Substitutions in a minibinder against a phage virion morphogenesis protein

The target is a bacterial phage virion morphogenesis protein, or possibly one domain of it: MAKGLKNYIRKLEAVQEVNKLYPKRAAVIALNFVKDRFRQQNWIGDRTEPWKPRIFPQNRRNTLTGKGGGSLRRSYRITRSTPQVAVIGTDKVYAPAHNEGMRIPITEKMRKLFWAKHIDAKERSQIKEAEFWLNMATSKKGYIEIPRRKHIGESQYMVRQIERQVLADYNKALKS

The starting design has this sequence: SKRKILIEKIQSYLKSKGLPPYDDADLSKLMITTLEKMFEIHKNAPAEEREKGVQKAVAEEIRKIAGDNFGLGKKLKIQ

This is the structural model for those sequences.
């Protein structure tokens, strides 16, 4: 009687410990999932959505992983962690534009800047860069499109990974 | 406290029936609702069903506590 109860009490305490750690463990998995989207250059929701590749690179790295773009990836962190809740996020105001995509109207000031960059690239004999700025300066679209490069949001794939880990943790606790 | 009184009731009842007591520390780890089920089982269930009934009541508490984590939206927030 009392010996049988002690086995169940031990299991109860082990499960309680899993519960205390769960919000942080879920946040670590979610944060790694976000950072993996930058490494793999894709979103994974119900299916895989590859990011649009860079046409004319400003650096030698993957989109949003280079010197300036890597700032967004590195800015994602766990911002709060308690036994009840964990929060992940970024302080970069431009993150929603990349996550969801955006159109920016082209102004006359912007066109002047594009022409200046074309001339500078041409003077430096950077043929591909010069062509890029020429196309931007002469574009008839009237806008610049920031392509959608989703990396954070609702994902059943991410949820399944977290749930798989939690079930493994409970199974280990119940064997104790 | 209500928990302490309930634990004392369980242990006194077992003593009155000549049955071995539980460890007070173990009972203190259980929810009040589980302790109430244990007391009801000892009072009303046939003697041959009591141990299994108590184990089921505690297993139900374990299952309830484990279920709390499947509400991911309550436990993980995105900024």
């Amino acid at each position: 009687m009392a010996k049988g109860l002690k086995n169940y009490i031990r299991k109860l305490e082990a499960v309680q410990e899993v519960n205390k750690l769960y919000p942080k463990r879920a946040a670590v998995i979610a944060l790694n999932f976000v950072k993996d989207r930058f490494r793999q250059q894709n979103w994974i929701g119900d299916r895989t959505e590859p990011w649009k590749p860079r046409i004319f690179p400003q650096n030698r790295r993957n989109t949003l992983t280079g010197k300036g773009g890597g700032s967004l990836r590195r800015s994602y962190r766990i911002t709060r962690s308690t036994p009840q809740v964990a929060v992940i996020g970024t302080d970069k105001v431009y993150a929603p534009a990349h996550n969801e995509g955006m159109r920016i109207p082209i102004t006359e000031k912007m066109r002047k800047l594009f022409w200046a960059k074309h001339i500078d690239a041409k003077e430096r004999s950077q043929i591909k860069e010069a062509e890029f700025w020429l196309n931007m300066a002469t574009s008839k679209k009237g806008y610049i499109e920031i392509p959608r490069r989703k990396h954070i949001g609702e994902s059943q794939y991410m949820v399944r990974q977290i749930e798989r880990q939690v079930l493994a943790d409970y199974n280990k606790a119940l064997k104790s | 406290s209500k928990r302490k009184i309930l634990i004392e009731k369980i242990q006194s009842y077992l003593k009155s029936k000549g049955l071995p007591p539980y460890d007070d520390a173990d009972l203190s780890k259980l929810m009040i609702t589980t302790l109430e089920k244990m007391f009801e089982i000892h009072k009303n269930a046939p003697a041959e069903e009591r141990e299994k009934g108590v184990q089921k009541a505690v297993a139900e508490e374990i299952r309830k506590i484990a279920g709390d984590n499947f509400g991911l939206g309550k436990k993980l927030k995105i900024q």

All structures and binding changes described here are computational predictions, not experimental observations.

The first step, N69S, does essentially nothing to predicted binding. In the binder's fourth helix, Asn69 hydrogen-bonds to target Asn19 and Tyr170 and rests against Tyr22. The shorter serine keeps only the bond to Asn19, while binder Phe70 picks up target Val166. The lost contacts appear to be dispensable or compensated, and the starting design remains the best so far.

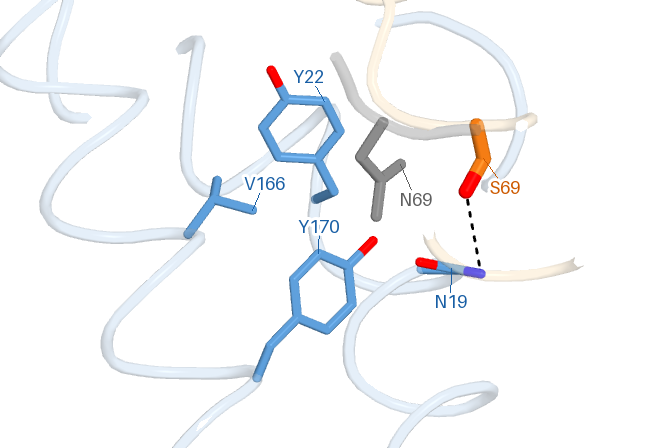
N69S with target Asn19, Tyr22, Val166 and Tyr170, showing the old side chain in gray, the new one in orange and target residues in blue. Dashes in these pictures mark polar contacts in a single prediction; the discussion ignores those that don't recur across predictions.

As a result of A66M, in the same helix, predicted affinity increases. Binder Ala66 touches target Tyr170 and makes a backbone hydrogen bond to it. Methionine gives up that bond but spans target Val15, Tyr170 and Leu174, although binder Ile62 loses contact with target Tyr8. A longer nonpolar side chain probably buries hydrophobic surface that alanine cannot reach. A66M is carried forward.

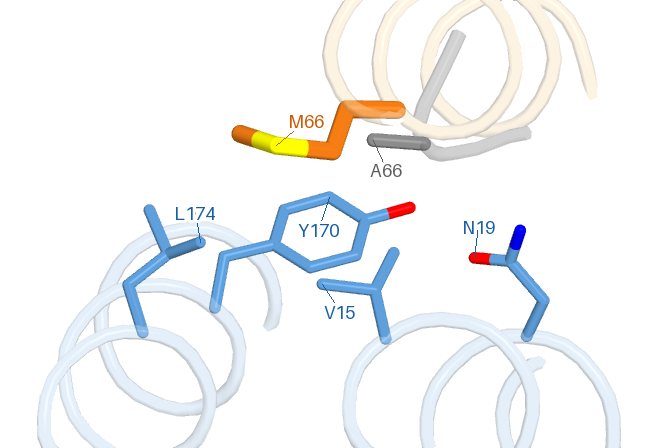
A66M beside target Val15, Asn19, Tyr170 and Leu174.

With M66F at the same position, modelled affinity is improved over the methionine design. The ring leaves target Val15 and Leu174 and lies against Leu167 and Tyr170. Binder Ile62 regains target Tyr8, and binder Phe70 gains a backbone hydrogen bond to target Tyr22, while binder Ile65 and Asn69 lose hydrogen bonds. A rigid aromatic ring plausibly fits this surface better than a flexible chain. The Phe66 design becomes the best so far.

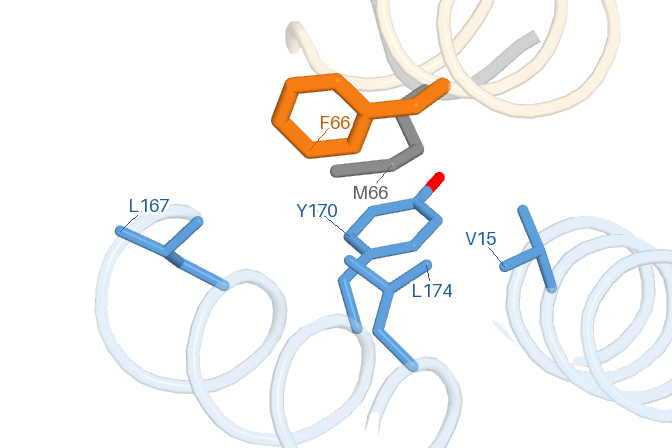
M66F among target Val15, Leu167, Tyr170 and Leu174.

The complex bearing G71R is predicted to be about as tight as that of the best design so far. Gly71, in the loop after the binder's fourth helix, only grazes target Tyr22 and Glu163. Arginine forms a salt bridge with Glu163, while contacts with target Met1 and Tyr8 lapse elsewhere. The charge pair may gain little over leaving both groups in water, and the substitution is not kept.

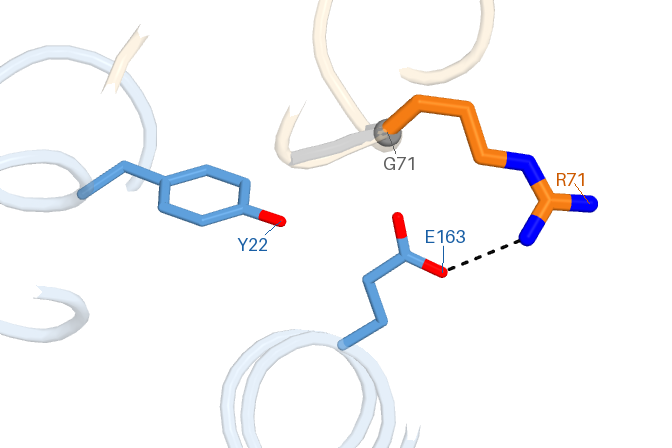
G71R near target Tyr22 and Glu163.

For the binder carrying F66W, predicted association is strongly disfavored relative to the best design so far. Tryptophan retains target Leu167 and Tyr170 and adds Leu174. However, binder Phe70 loses target Tyr170, and binder Leu72 loses its backbone hydrogen bond to target Tyr22. Growth from alanine to methionine to phenylalanine helps, but the double ring is probably bulky enough to disturb the adjoining loop. Phe66 stays.

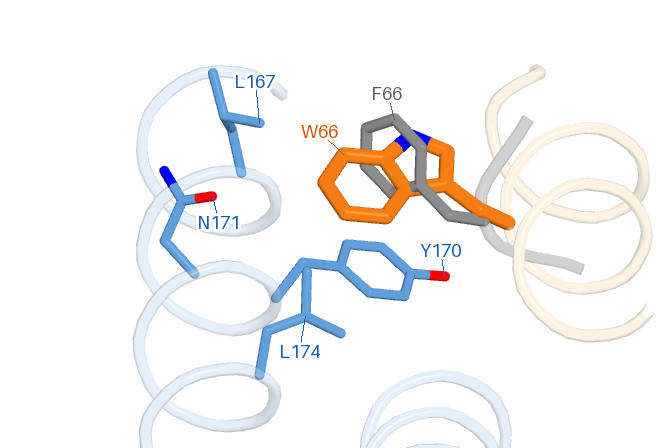
F66W with target Leu167, Tyr170, Asn171 and Leu174.

V58L, also in the fourth helix, does next to nothing to computed binding. Binder Val58 leans on target Tyr8, and leucine reaches Leu5 as well. Binder Asp26 and Leu27 also meet target Leu5, but binder Gln55 and Ala59 lose target Tyr8, and binder Leu30 loses target Ile9. This looks like an even exchange of contacts, and valine is retained.

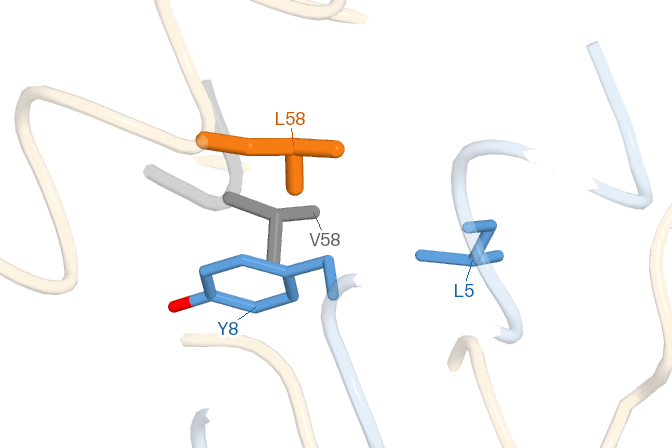
V58L next to target Leu5 and Tyr8.

As a result of V54F, a turn earlier in that helix, expected affinity falls sharply. Both valine and phenylalanine merely brush target Leu5, so the ring adds no useful contact. Farther away, binder Ile65 loses target Leu12, and binder Leu76 loses target Ala30 and Ile88. The extra bulk may disturb the binder's own packing, though the local contacts do not explain the drop. Val54 stays.

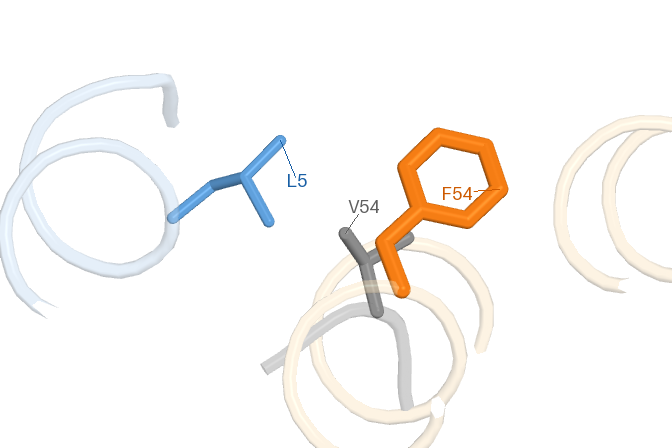
V54F near target Leu5.

After L72F, predicted affinity is greatly reduced. In the binder's loop, Leu72 nestles against target Val159 and Ile162 while its backbone hydrogen-bonds to target Tyr22 and Glu163. Phenylalanine keeps only Val159, and binder Phe70 also loses its hold on target Tyr22 and Tyr170. The ring probably cannot sit where branched leucine does and shifts the loop, which a few new contacts elsewhere do not offset. The substitution is discarded.

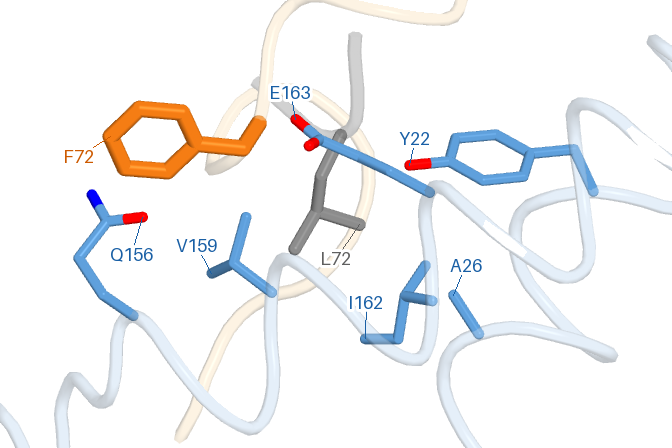
L72F amid target Tyr22, Ala26, Gln156, Val159, Ile162 and Glu163.

The complex bearing I62W is predicted to be far looser than that of the best design so far. From the fourth helix, binder Ile62 fits against target Tyr8, Lys11 and Leu12. The tryptophan variant cannot be placed reliably on the target, so its contacts are unknown. Crowding between closely packed helices is a reasonable guess, and isoleucine remains.

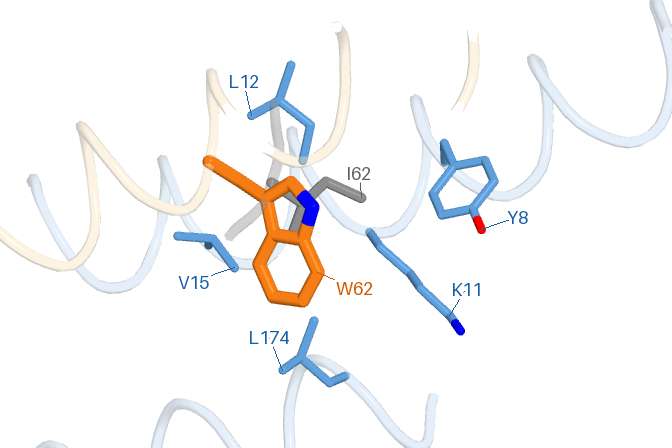
I62W with target Tyr8, Lys11, Leu12, Val15 and Leu174.

For the binder carrying K75V, modelled association is much less favorable than for the best design so far. Lys75, just before the binder's strand, lies along target Tyr22 and Pro23 and makes a backbone-to-backbone hydrogen bond with target Ala86. Valine preserves all of this, so the contacts at this position do not account for the result. Elsewhere, binder Ile62, Ile65 and Leu72 lose interactions with target Tyr8, Leu12 and Tyr22, respectively, which may reflect a shift in how the binder sits. Lys75 is kept.

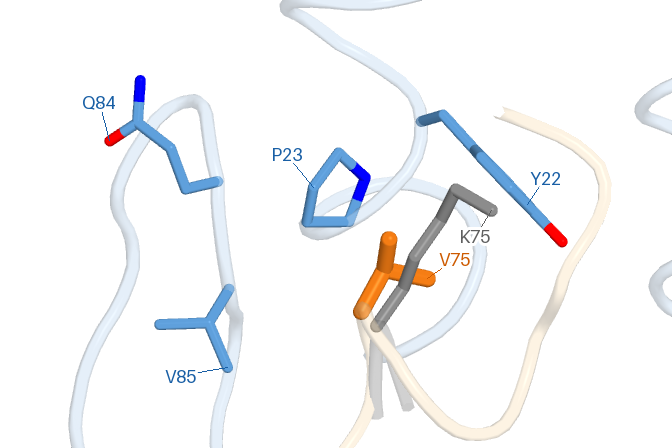
K75V beside target Tyr22, Pro23, Gln84 and Val85.

What F70L does to predicted binding is weaken it severely. At the start of the loop, binder Phe70 covers target Glu163, Leu167 and Tyr170, and its backbone bonds to target Tyr22. Leucine finds no lasting contact with the target, and binder Leu72 loses its backbone hydrogen bonds, although binder Asn69 recovers some earlier contacts. The broad ring seems to anchor the loop in a way that a smaller nonpolar group cannot. Phe70 stays.

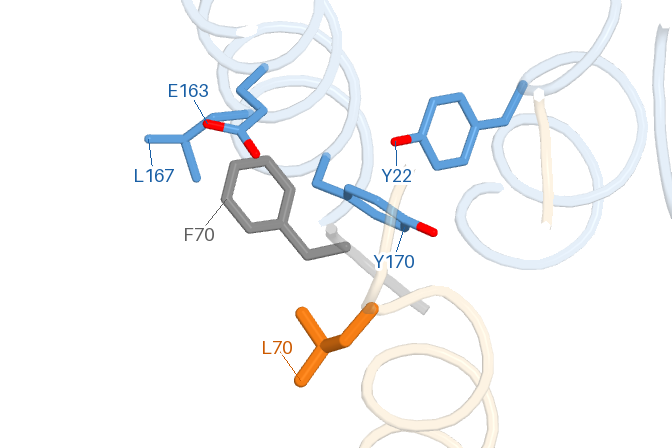
F70L with target Tyr22, Glu163, Leu167 and Tyr170.

With I78L, in the binder's strand, computed affinity holds. Leucine meets the same target residues as isoleucine, namely Ile88, Ile152 and Gly153, and a few contacts lapse elsewhere at no clear cost. This patch apparently accepts either branching pattern in a nonpolar side chain of this size. The best design so far is unchanged.

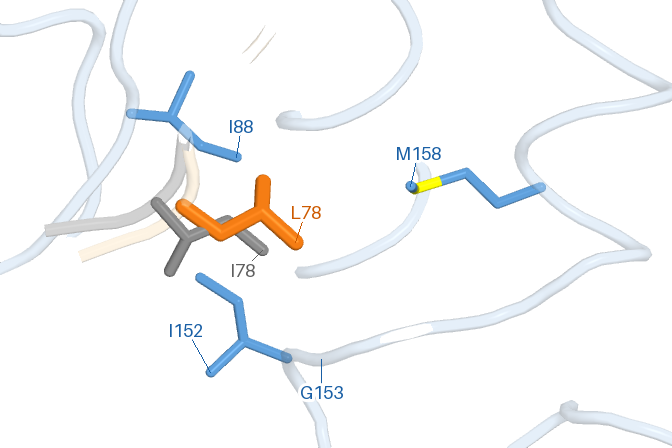
I78L against target Ile88, Ile152, Gly153 and Met158.

After K29L, in the binder's second helix, expected affinity is much lower. Binder Lys29 forms a salt bridge with target Glu13. Leucine still touches Glu13 and gains a backbone hydrogen bond to target Gln16, but it cannot pair with the charge. Binder Phe70 also loses its bond to target Tyr22. Setting a nonpolar group beside a carboxylate that has lost its partner probably contributes to the drop, and lysine is retained.

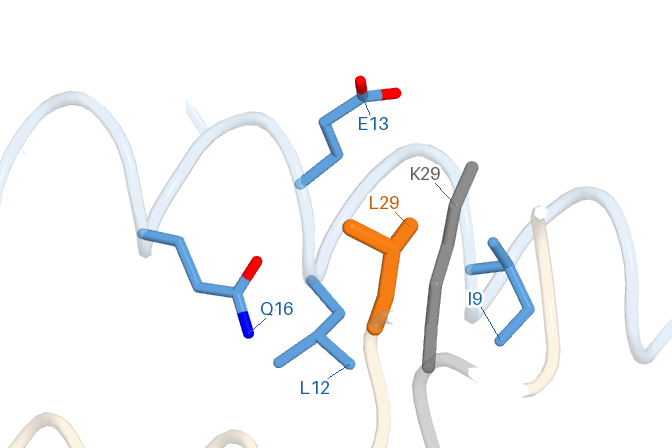
K29L near target Ile9, Leu12, Glu13 and Gln16.

The complex bearing L30V is predicted to be considerably looser than that of the best design so far. Binder Leu30, in the loop following the second helix, presses against target Ile9, whereas valine only skims Ile9 and Leu12. Binder Val58 now meets target Ile9, and the distant binder Leu72 loses its backbone hydrogen bonds. Valine is probably too short to fill the space, letting the binder settle differently. The substitution is dropped.

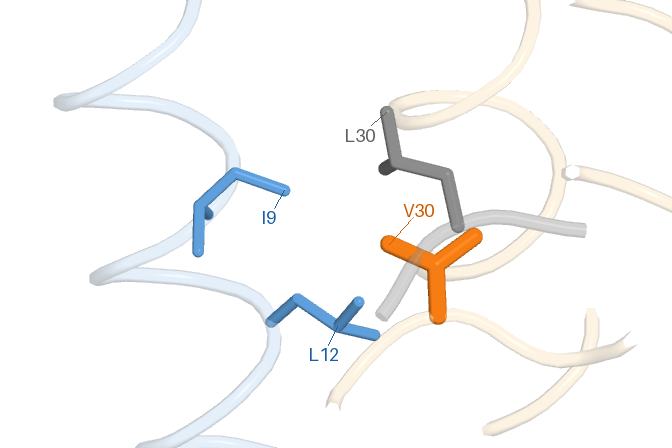
L30V beside target Ile9 and Leu12.

For the binder carrying L76I, predicted association is heavily disfavored relative to the best design so far. From the binder's strand, Leu76 reaches target Ala26, Ala27, Ala30 and Ile88. Isoleucine keeps only Ala26, and the binder's fourth helix loses contacts with target Tyr8 and Leu12. The side chains are isomers, but isoleucine branches nearer the backbone and probably cannot enter this hollow as deeply. Leu76 stays.

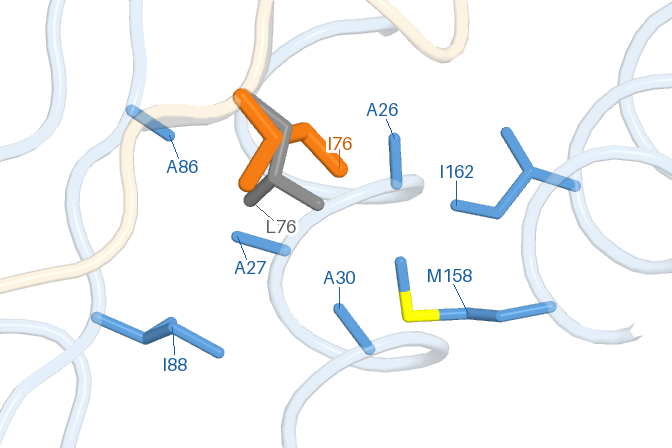
L76I among target Ala26, Ala27, Ala30, Ala86, Ile88, Met158 and Ile162.

The best design overall differs from the start only by A66F, reached by way of methionine. It is predicted to bind far better than the starting design, and its interface is modelled with confidence.

Its sequence is: SKRKILIEKIQSYLKSKGLPPYDDADLSKLMITTLEKMFEIHKNAPAEEREKGVQKAVAEEIRKIFGDNFGLGKKLKIQ

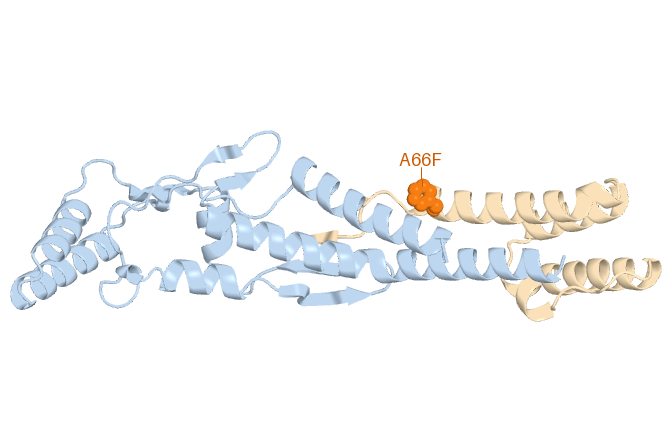
The whole final complex, with the target in pale blue, the binder in pale orange and the changed side chain, Phe66, as orange spheres.

Against this target, the predictions favor nonpolar side chains closely matched in shape to each site. Binder positions 66 and 70 do best with phenylalanine, covering target Leu167 and Tyr170. Leucine is preferred at binder position 72 against target Val159 and Ile162, at 76 against target Ala26, Ala27, Ala30 and Ile88, and at 30 against target Ile9. Binder Ile62 suits the helical face around target Tyr8 and Leu12.

The predictions also favor keeping binder Lys29 opposite target Glu13, and binder Lys75 beside target Tyr22 and Pro23. The modelled interface further includes salt bridges from binder Asp23 and Asp26 to target Lys6, and backbone pairing from binder Lys75, Lys77 and Gln79 to target Ala86 and Ile88, though no step isolates their worth. Binder positions 58, 69, 71 and 78 tolerate the substitutions tried, without predicted gain.

What the predictions disfavor in the binder is excess bulk (tryptophan at 62 or 66, phenylalanine at 54 or 72), shorter nonpolar side chains at 30 and 70, isoleucine at 76, and nonpolar replacements for the lysines at 29 and 75.